Side-chain swaps in a nanobody against a phosphagen kinase C-terminal domain-containing protein

The target was a phosphagen kinase C-terminal domain-containing protein from Lactobacillaceae, possibly a single domain of it: MVELDNNLSKLAEEIIEYEKKKHLADNDVAFGSQVSVERVHNIKAMTATPTDEEVRALRRFMKNA

The starting nanobody, numbered sequentially along its chain, was: QVQLVETGGGLVQPGGSLKLSCAASGSVSNIILMGWYRQAPGKQRELVATMFSSGRTYSEDSVKGRFTISRDNAKNTVYLQMNSLKPEDTAVYYCNALQLGSGLYDYWGQGTQVTVSS

The two are predicted to dock like this:
């Protein structure tokens, strides 16, 4: 059962799409956003809820890169 | 495991059209994204278009307005309608699927050649 809001699944999809578009791996996104690689991986896999700070950091990185 | 089979490639003149198909079979539950990449000789494989199971799509700027990704969920198949083809679209086109299991797993087809030549 998925009780996650649309923001969680949308962020995961944004990260997946960004990595495929830019030929990046989780550690590249983690380095650029300052969110740990474990958190990036778990957010992508929809097994962890990002904090508001993580959402902002990830989106800022993907918007500017 | 997931198997991906691409069909529909071929030789076409500039301005022509092709429709690629990618059928997924095997353990196809929880496929969250299917899409198309292409690789021309001497170049890196590049993303062309994707479709998430949510219906969200993405297409590279170089193909927007010319290529359309669509799907048939009953057949676990995605399509790439390629219109107004140009010589620079010449490449091997690969199907990709992303499956959510204990982690995220990528699967790739063997590729289908698209050649656009006058």
């Amino acid at each position: 059962m998925v009780e996650l809001d649309n923001n969680l699944s949308k962020l995961a999809e944004e990260i997946i799409e960004y990595e495929k578009k830019k030929h990046l791996a989780d550690n590249d996104v983690a380095f650029g956003s300052q969110v740990s690689v474990e958190r990036v991986h778990n957010i992508k896999a929809m097994t962890a809820t990002p904090t508001d700070e993580e959402v902002r950091a990830l989106r800022r990185f993907m918007k500017n890169a | 495991q997931v198997q991906l089979v691409e069909t529909g490639g071929g030789l076409v003149q500039p301005g022509g059209s092709l429709k690629l198909s990618c059928a997924a079979s095997g353990s196809v539950s929880n496929i969250i994204l299917m899409g198309w990449y292409r690789q021309a000789p001497g170049k890196q494989r590049e993303l062309v278009a994707t479709m998430f199971s949510s219906g969200r799509t993405y297409s590279e700027d170089s193909v927007k307005g010319r290529f359309t990704i669509s799907r048939d969920n009953a057949k676990n198949t995605v399509y790439l309608q390629m219109n107004s083809l140009k010589p620079e679209d010449t490449a091997v086109y690969y199907c990709n699927a992303l499956q959510l299991g204990s982690g995220l797993y990528d699967y790739w087809g063997q590729g289908t050649q698209v050649t656009v030549s006058s």

All structures and effects described here were computed, and none was measured in an experiment.

The first design combined Asn30Arg in CDR1, Thr57Ile in CDR2 and Gly103Thr in CDR3, at positions that had no steady contact with the target. Predicted binding was stronger, and this became the working design. Thr103 formed a hydrogen bond to the target's His41, while Arg30 and Ile57 made no lasting contact. The binder's Leu100 also reached the target's Met46, and the target's Lys20 gained a hydrogen bond from the binder's Tyr37 but lost its salt bridge to Asp106. The threonine hydroxyl was the most direct explanation, though no swap was tested alone.

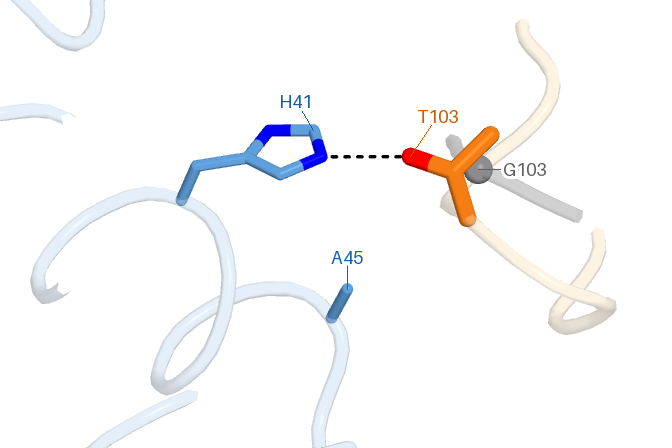
Gly103Thr near the target's His41 and Ala45, with old side chains in gray, new ones in orange and target residues in blue. In every panel, a dashed line is a polar contact in that particular model; some don't hold up in repeat predictions, and the text doesn't count them.

Phe52Leu and Arg56Gly came next, both in CDR2. Phe52 had rested against Glu13, Ile16 and Glu17 on a target helix, and Arg56 had lain along Glu13 and Glu14, forming a salt bridge to Glu17. Predicted affinity decreased sharply, and the working design was retained. No reliable binding arrangement emerged. Losing both a broad ring and a positive charge probably left this acidic stretch poorly matched.

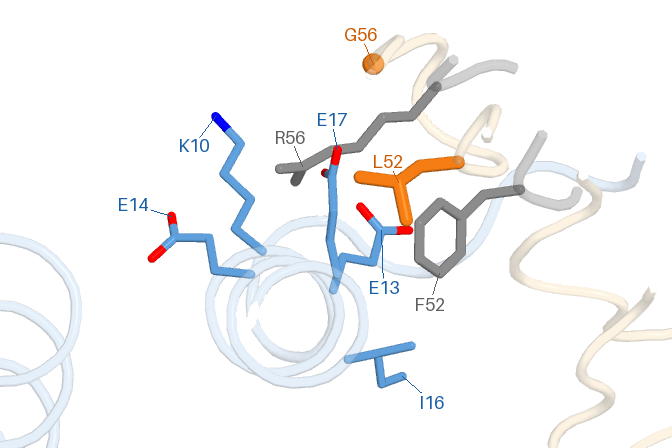
Phe52Leu and Arg56Gly with the target's Glu13, Glu14, Ile16 and Glu17.

Arg56Gly was then paired with Tyr58Arg, removing the same salt bridge along with a CDR2 ring that lay against the target's Glu17 and Lys21. Predicted binding was much weaker, so neither swap was kept. Again the nanobody could not be placed with confidence. An arginine two positions along evidently could not make up for both losses, perhaps because it put a positive charge near the target's Lys21.

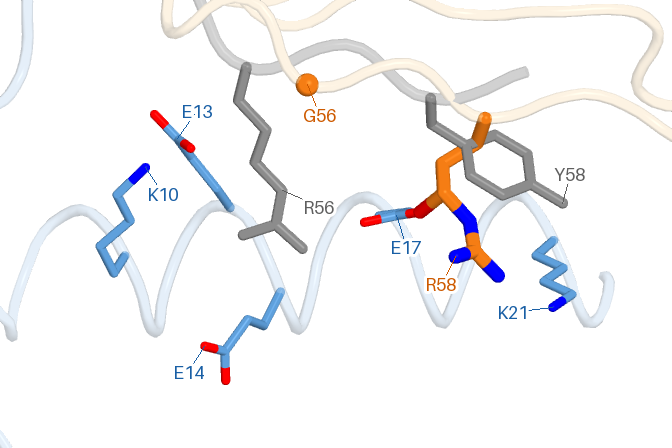
Tyr58Arg and Arg56Gly with the target's Glu13, Glu14, Glu17 and Lys21.

Another design joined Ile32Val in CDR1 to Phe52Trp. Ile32 had only grazed the target's Ile16, whereas Phe52 covered Glu13, Ile16 and Glu17. Predicted affinity increased, and both swaps entered the working design. The nanobody shifted, bringing Val32, Trp52 and Leu100 against Leu8 in a target loop. The binder gave up the Ser54 hydrogen bond and the Arg56 contact with the target's Glu13, as well as the contacts with Glu17 through position 52 and Met46 through Leu100. Burying the hydrophobic Leu8 plausibly outweighed these losses.

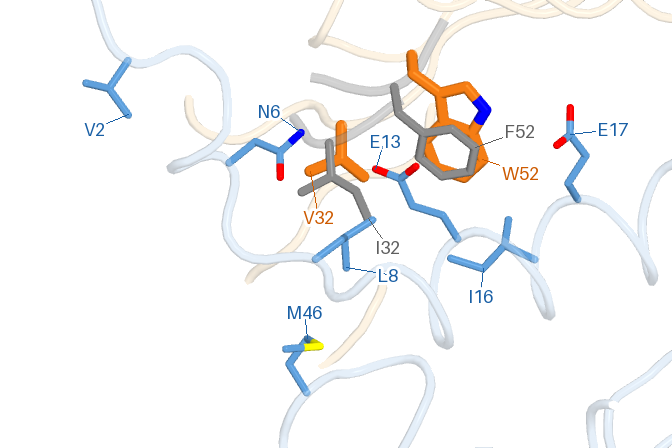
Phe52Trp and Ile32Val with the target's Leu8, Glu13, Ile16 and Glu17.

Asn96Trp, on its own, replaced a CDR3 residue that hydrogen-bonded to the target's Lys20. Predicted binding weakened, and Asn96 stayed. The tryptophan lay against the lysine and the binder's Asp106 regained its salt bridge, but Tyr37 lost its hydrogen bond and Leu98 its contact with that same lysine. A bulky ring seemed a poor substitute for a small amide able to accept a hydrogen bond from the charged tip.

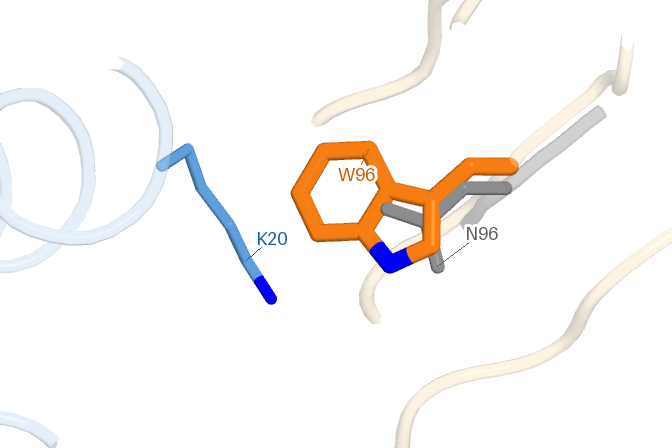
Asn96Trp beside the target's Lys20.

Tyr58Trp and Leu104Phe enlarged two side chains. Tyr58 had touched the target's Glu17 and Lys21, and Leu104 in CDR3 had sat against Ile16, Lys44 and Ala45. The pair increased predicted affinity and was carried forward. Both new rings kept their predecessors' partners, possibly covering them more fully. Elsewhere, the binder's Gln44 met the target's His23, Trp52 reached Glu17 and Asp106 paired with Lys20, while the binder's Leu47, Leu98 and Leu100 lost touch with Lys21, Lys20 and Leu8, respectively.

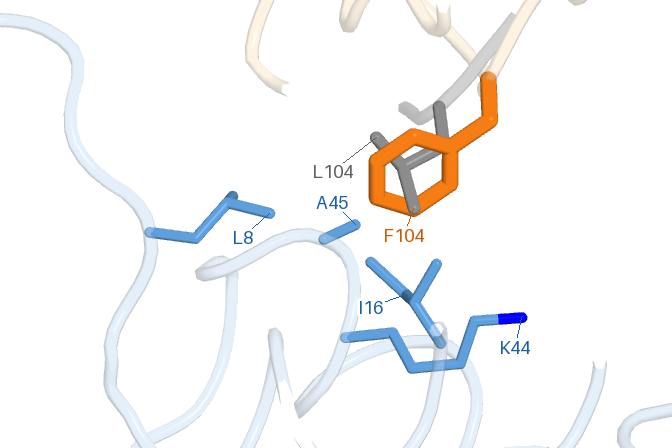
Leu104Phe with the target's Leu8, Ile16, Lys44 and Ala45.

Trp52Phe restored the original residue at a position where tryptophan now touched the target's Glu13, Ile16 and Glu17. Predicted binding grew stronger, making this the working design. Phenylalanine held all three contacts and reached Leu8 too. The binder's Leu47 recovered the target's Lys21, although Gln44 left His23. The smaller ring apparently fitted better here, which suggested that the earlier gain owed more to Val32 than to Trp52, though the surrounding residues had changed in between.

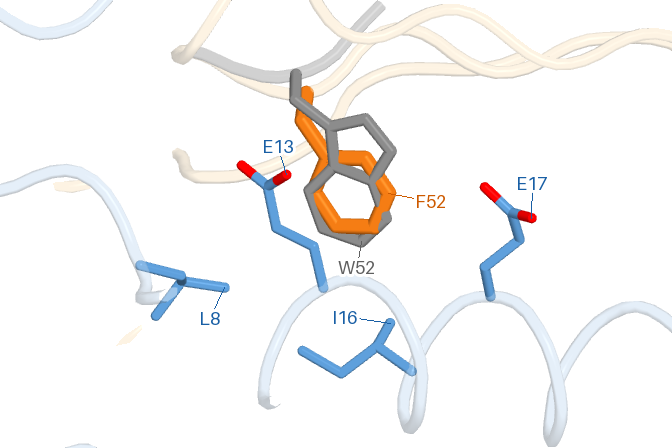
Trp52Phe with the target's Leu8, Glu13, Ile16 and Glu17.

Leu33Asp, Phe52Ser and Leu98Phe altered one residue in each CDR. Leu33 had leaned on the target's Lys20, Phe52 had spanned Leu8, Glu13, Ile16 and Glu17, and Leu98 had touched Ile16. There was a large decrease in predicted affinity, and the swaps were dropped. Each new residue found partners on the target: Asp33 formed a salt bridge with Lys20, Ser52 hydrogen-bonded to Glu13, and Phe98 met Ile16 and Lys20. But the binder shifted, pulling Val32 off the target's Leu8 and both Ser53 and Ser54 off Asn7. The new polar bonds probably could not repay the lost hydrophobic cover.

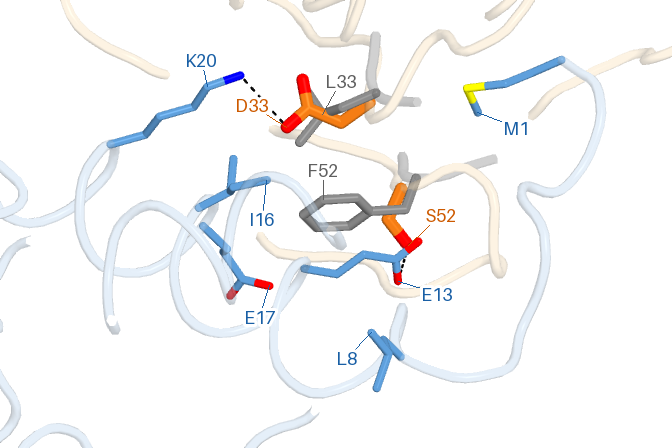
Phe52Ser and Leu33Asp with the target's Leu8, Glu13, Ile16, Glu17 and Lys20.

In the next design, Ile31Met changed a CDR1 residue that brushed the target's Val2, and Arg56Ala shortened one that touched Glu14 and now formed salt bridges with both Glu13 and Glu17. Predicted binding was far weaker, leaving the working design unchanged. Met31 had no steady partner, and Ala56 scarcely reached Glu13. The missing charge was the likely cause, since all three designs lacking Arg56 fared very poorly, although each carried a second swap.

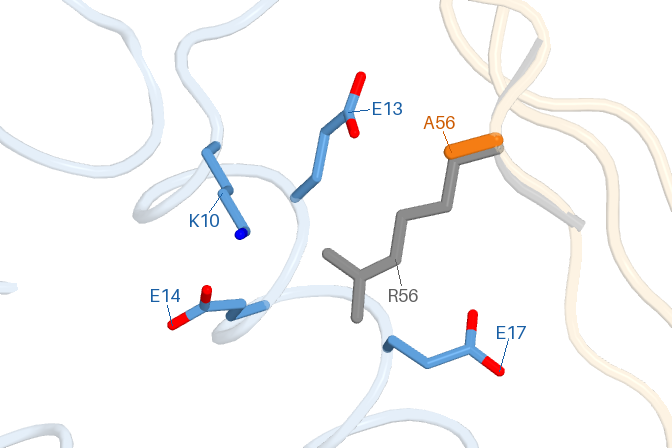
Arg56Ala with the target's Lys10, Glu13, Glu14 and Glu17.

Trp58Tyr put the original ring back where tryptophan lay across the target's Glu17 and Lys21. Predicted affinity was essentially unchanged, and the working design kept Trp58. Tyrosine touched the same two residues, so either ring appeared sufficient to cover their aliphatic stems. This pointed to Phe104 as the likelier source of the gain when Trp58 and Phe104 arrived together.

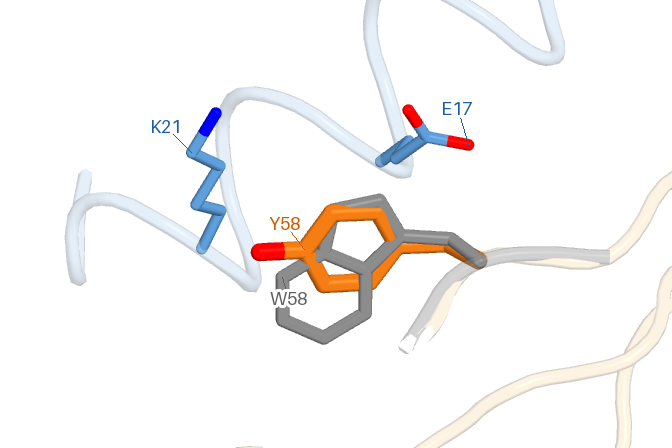
Trp58Tyr with the target's Glu17 and Lys21.

Ser53Leu exchanged a CDR2 serine that hydrogen-bonded to the target's Asn7. Predicted binding stayed about the same, and the swap was not adopted. Leucine made only glancing contact with the target's Asn6 and Asn7. The serine's bond may have been worth little, as is common where water competes for the same groups.

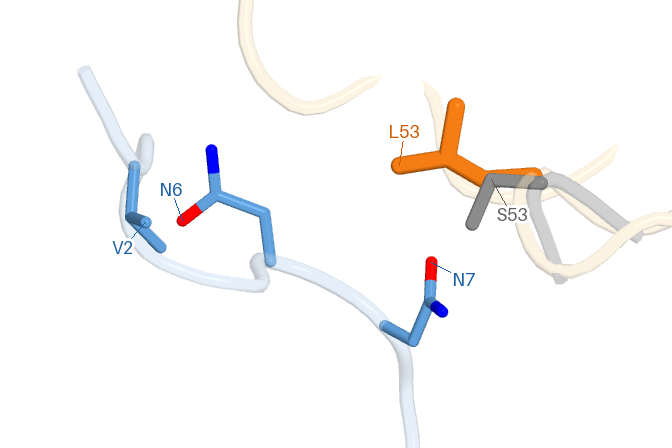
Ser53Leu with the target's Val2, Asn6 and Asn7.

Leu33Asn and Ser54Gly followed. Leu33 had rested on the target's Lys20, while Ser54 in CDR2 had touched Asn7 and was again hydrogen-bonded to Glu13. Predicted affinity decreased, and both were set aside. The nanobody docked differently, with Asn33 hydrogen-bonding to the target's Asn27 and Asp28 and touching Phe31, and Gly54 making no steady contact. Removing two supports at once may have made the original site less favorable.

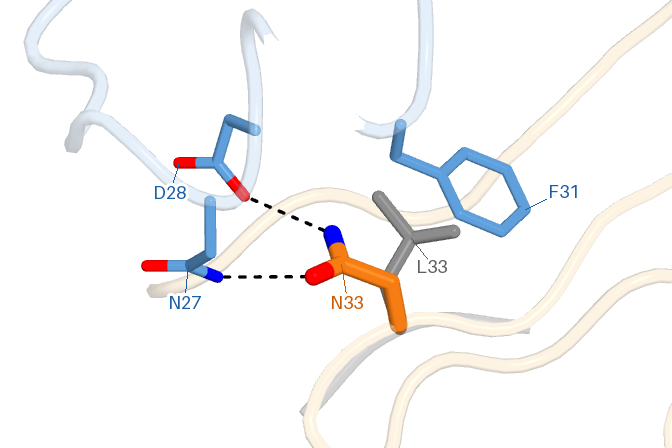
Leu33Asn with the target's Asn27, Asp28 and Phe31, the old binder laid onto the new pose.

Ile31Phe, Ser54Thr and Leu98Ile were tried together. Ile31 had skimmed the target's Val2, Ser54 had engaged Asn7 and Glu13, and Leu98 had lain against Ile16. Predicted binding became much weaker, and the working design stood. With no dependable model of the complex, contacts could not explain the result. Threonine and isoleucine branch close to the backbone and might have crowded a close fit, but the larger Phe31 could also have been responsible.

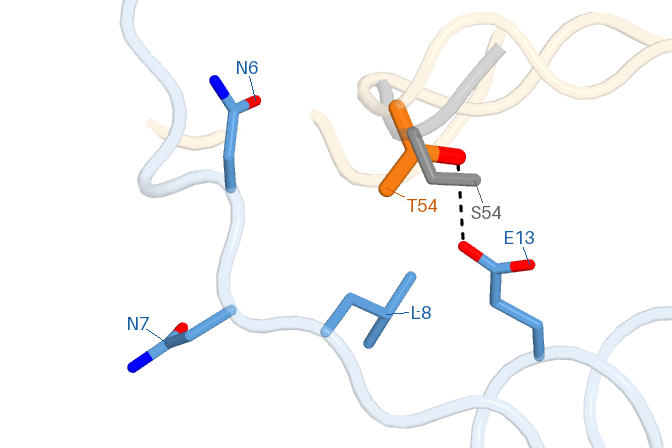
Ser54Thr with the target's Asn6, Asn7, Leu8 and Glu13.

Ser54Gly was next combined with Leu100Phe, changing the serine that met the target's Asn7 and Glu13 and a CDR3 leucine that touched Ala45. Predicted affinity decreased, so the pair was discarded. Gly54 made a backbone hydrogen bond to Asn7 but no longer held Glu13, and Phe100 simply kept Ala45. A backbone hydrogen bond also appeared between the binder's Arg45 and the target's His23. Both glycine designs had lost ground, hinting that the serine hydroxyl mattered.

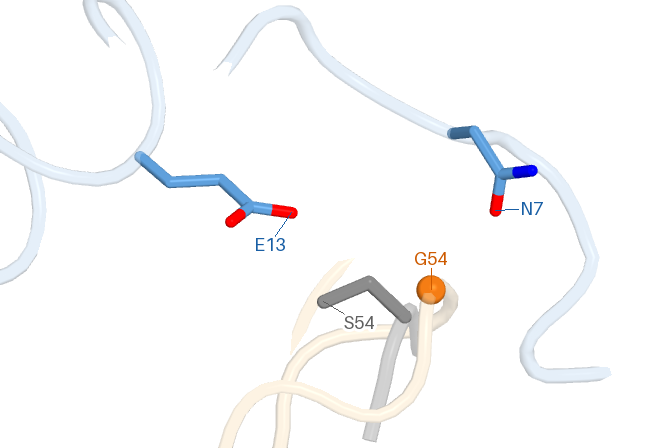
Ser54Gly with the target's Asn7 and Glu13.

Val28Met and Ser53Asn replaced a CDR1 valine in faint contact with the target's Met1 and the serine bonded to Asn7. There was no real change in predicted affinity, and neither was taken forward. Met28 brushed the target's Glu3, Asn53 lightly touched Met1, Asn6 and Asn7, and the binder's Asn96 lost its hydrogen bond to Lys20. Both swapped positions seemed peripheral, consistent with the earlier tolerance of Leu53.

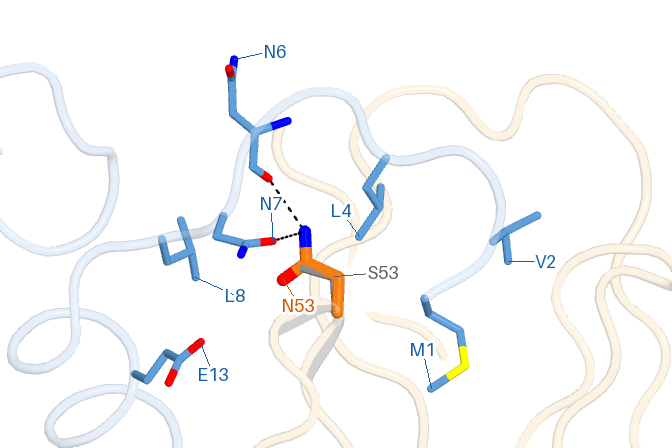
Ser53Asn with the target's Met1, Asn6 and Asn7.

Ile31Val, Val32Ala and Asp106Asn trimmed two CDR1 residues and neutralized one in CDR3. Ile31 had grazed the target's Val2, Val32 had nestled against Leu8, and Asp106 had formed a salt bridge with Lys20. Predicted binding weakened greatly, and the swaps were rejected. No trustworthy placement was found. Less cover for Leu8 and the loss of a countercharge for Lys20 were plausible causes that could not be separated.

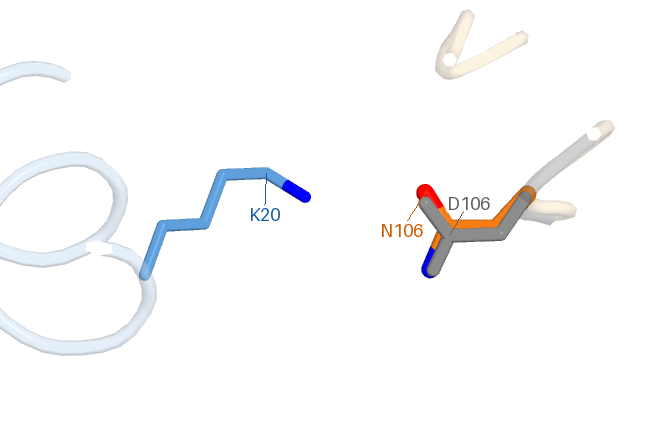
Asp106Asn beside the target's Lys20, the variant laid onto the earlier design's pose.

The best design overall was the one produced by Trp52Phe. It differed from the start by Asn30Arg, Ile32Val, Thr57Ile, Tyr58Trp, Gly103Thr and Leu104Phe. Its predicted binding was much stronger than the starting nanobody's, although the modelled interface was only moderately certain and no longer showed Thr103 steadily bonded to the target's His41.

Its sequence was: QVQLVETGGGLVQPGGSLKLSCAASGSVSRIVLMGWYRQAPGKQRELVATMFSSGRIWSEDSVKGRFTISRDNAKNTVYLQMNSLKPEDTAVYYCNALQLGSTFYDYWGQGTQVTVSS

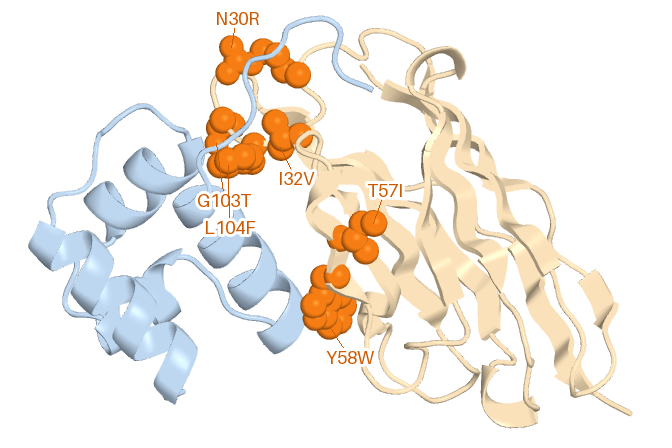
The final complex, with the target in pale blue, the binder in pale orange and side chains that differ from the start as orange spheres.

The predictions favored a binder that covered the target's hydrophobic patches and answered the charges around them. On the binder, that meant Phe52 across the target's Leu8, Glu13, Ile16 and Glu17, a compact Val32 against Leu8, Leu98 against Ile16, and Phe104 over Ile16, Lys44 and Ala45. The target's glutamates were best served by a long, positive Arg56 and a small hydroxyl at binder position 54. Its Lys20 suited Leu33 and Leu47 alongside, with Asn96 and Asp106 as polar partners. Binder position 58 accepted tyrosine or tryptophan against the target's Glu17 and Lys21, and position 53 was permissive.

The predictions disfavored a bulky ring at binder position 96, and preferred phenylalanine to tryptophan at 52. With the caution that the remaining evidence came from combined swaps, they also argued against removing Arg56 or the ring at 52, making position 33 polar, putting glycine at 54, and trimming Val32 while neutralizing Asp106.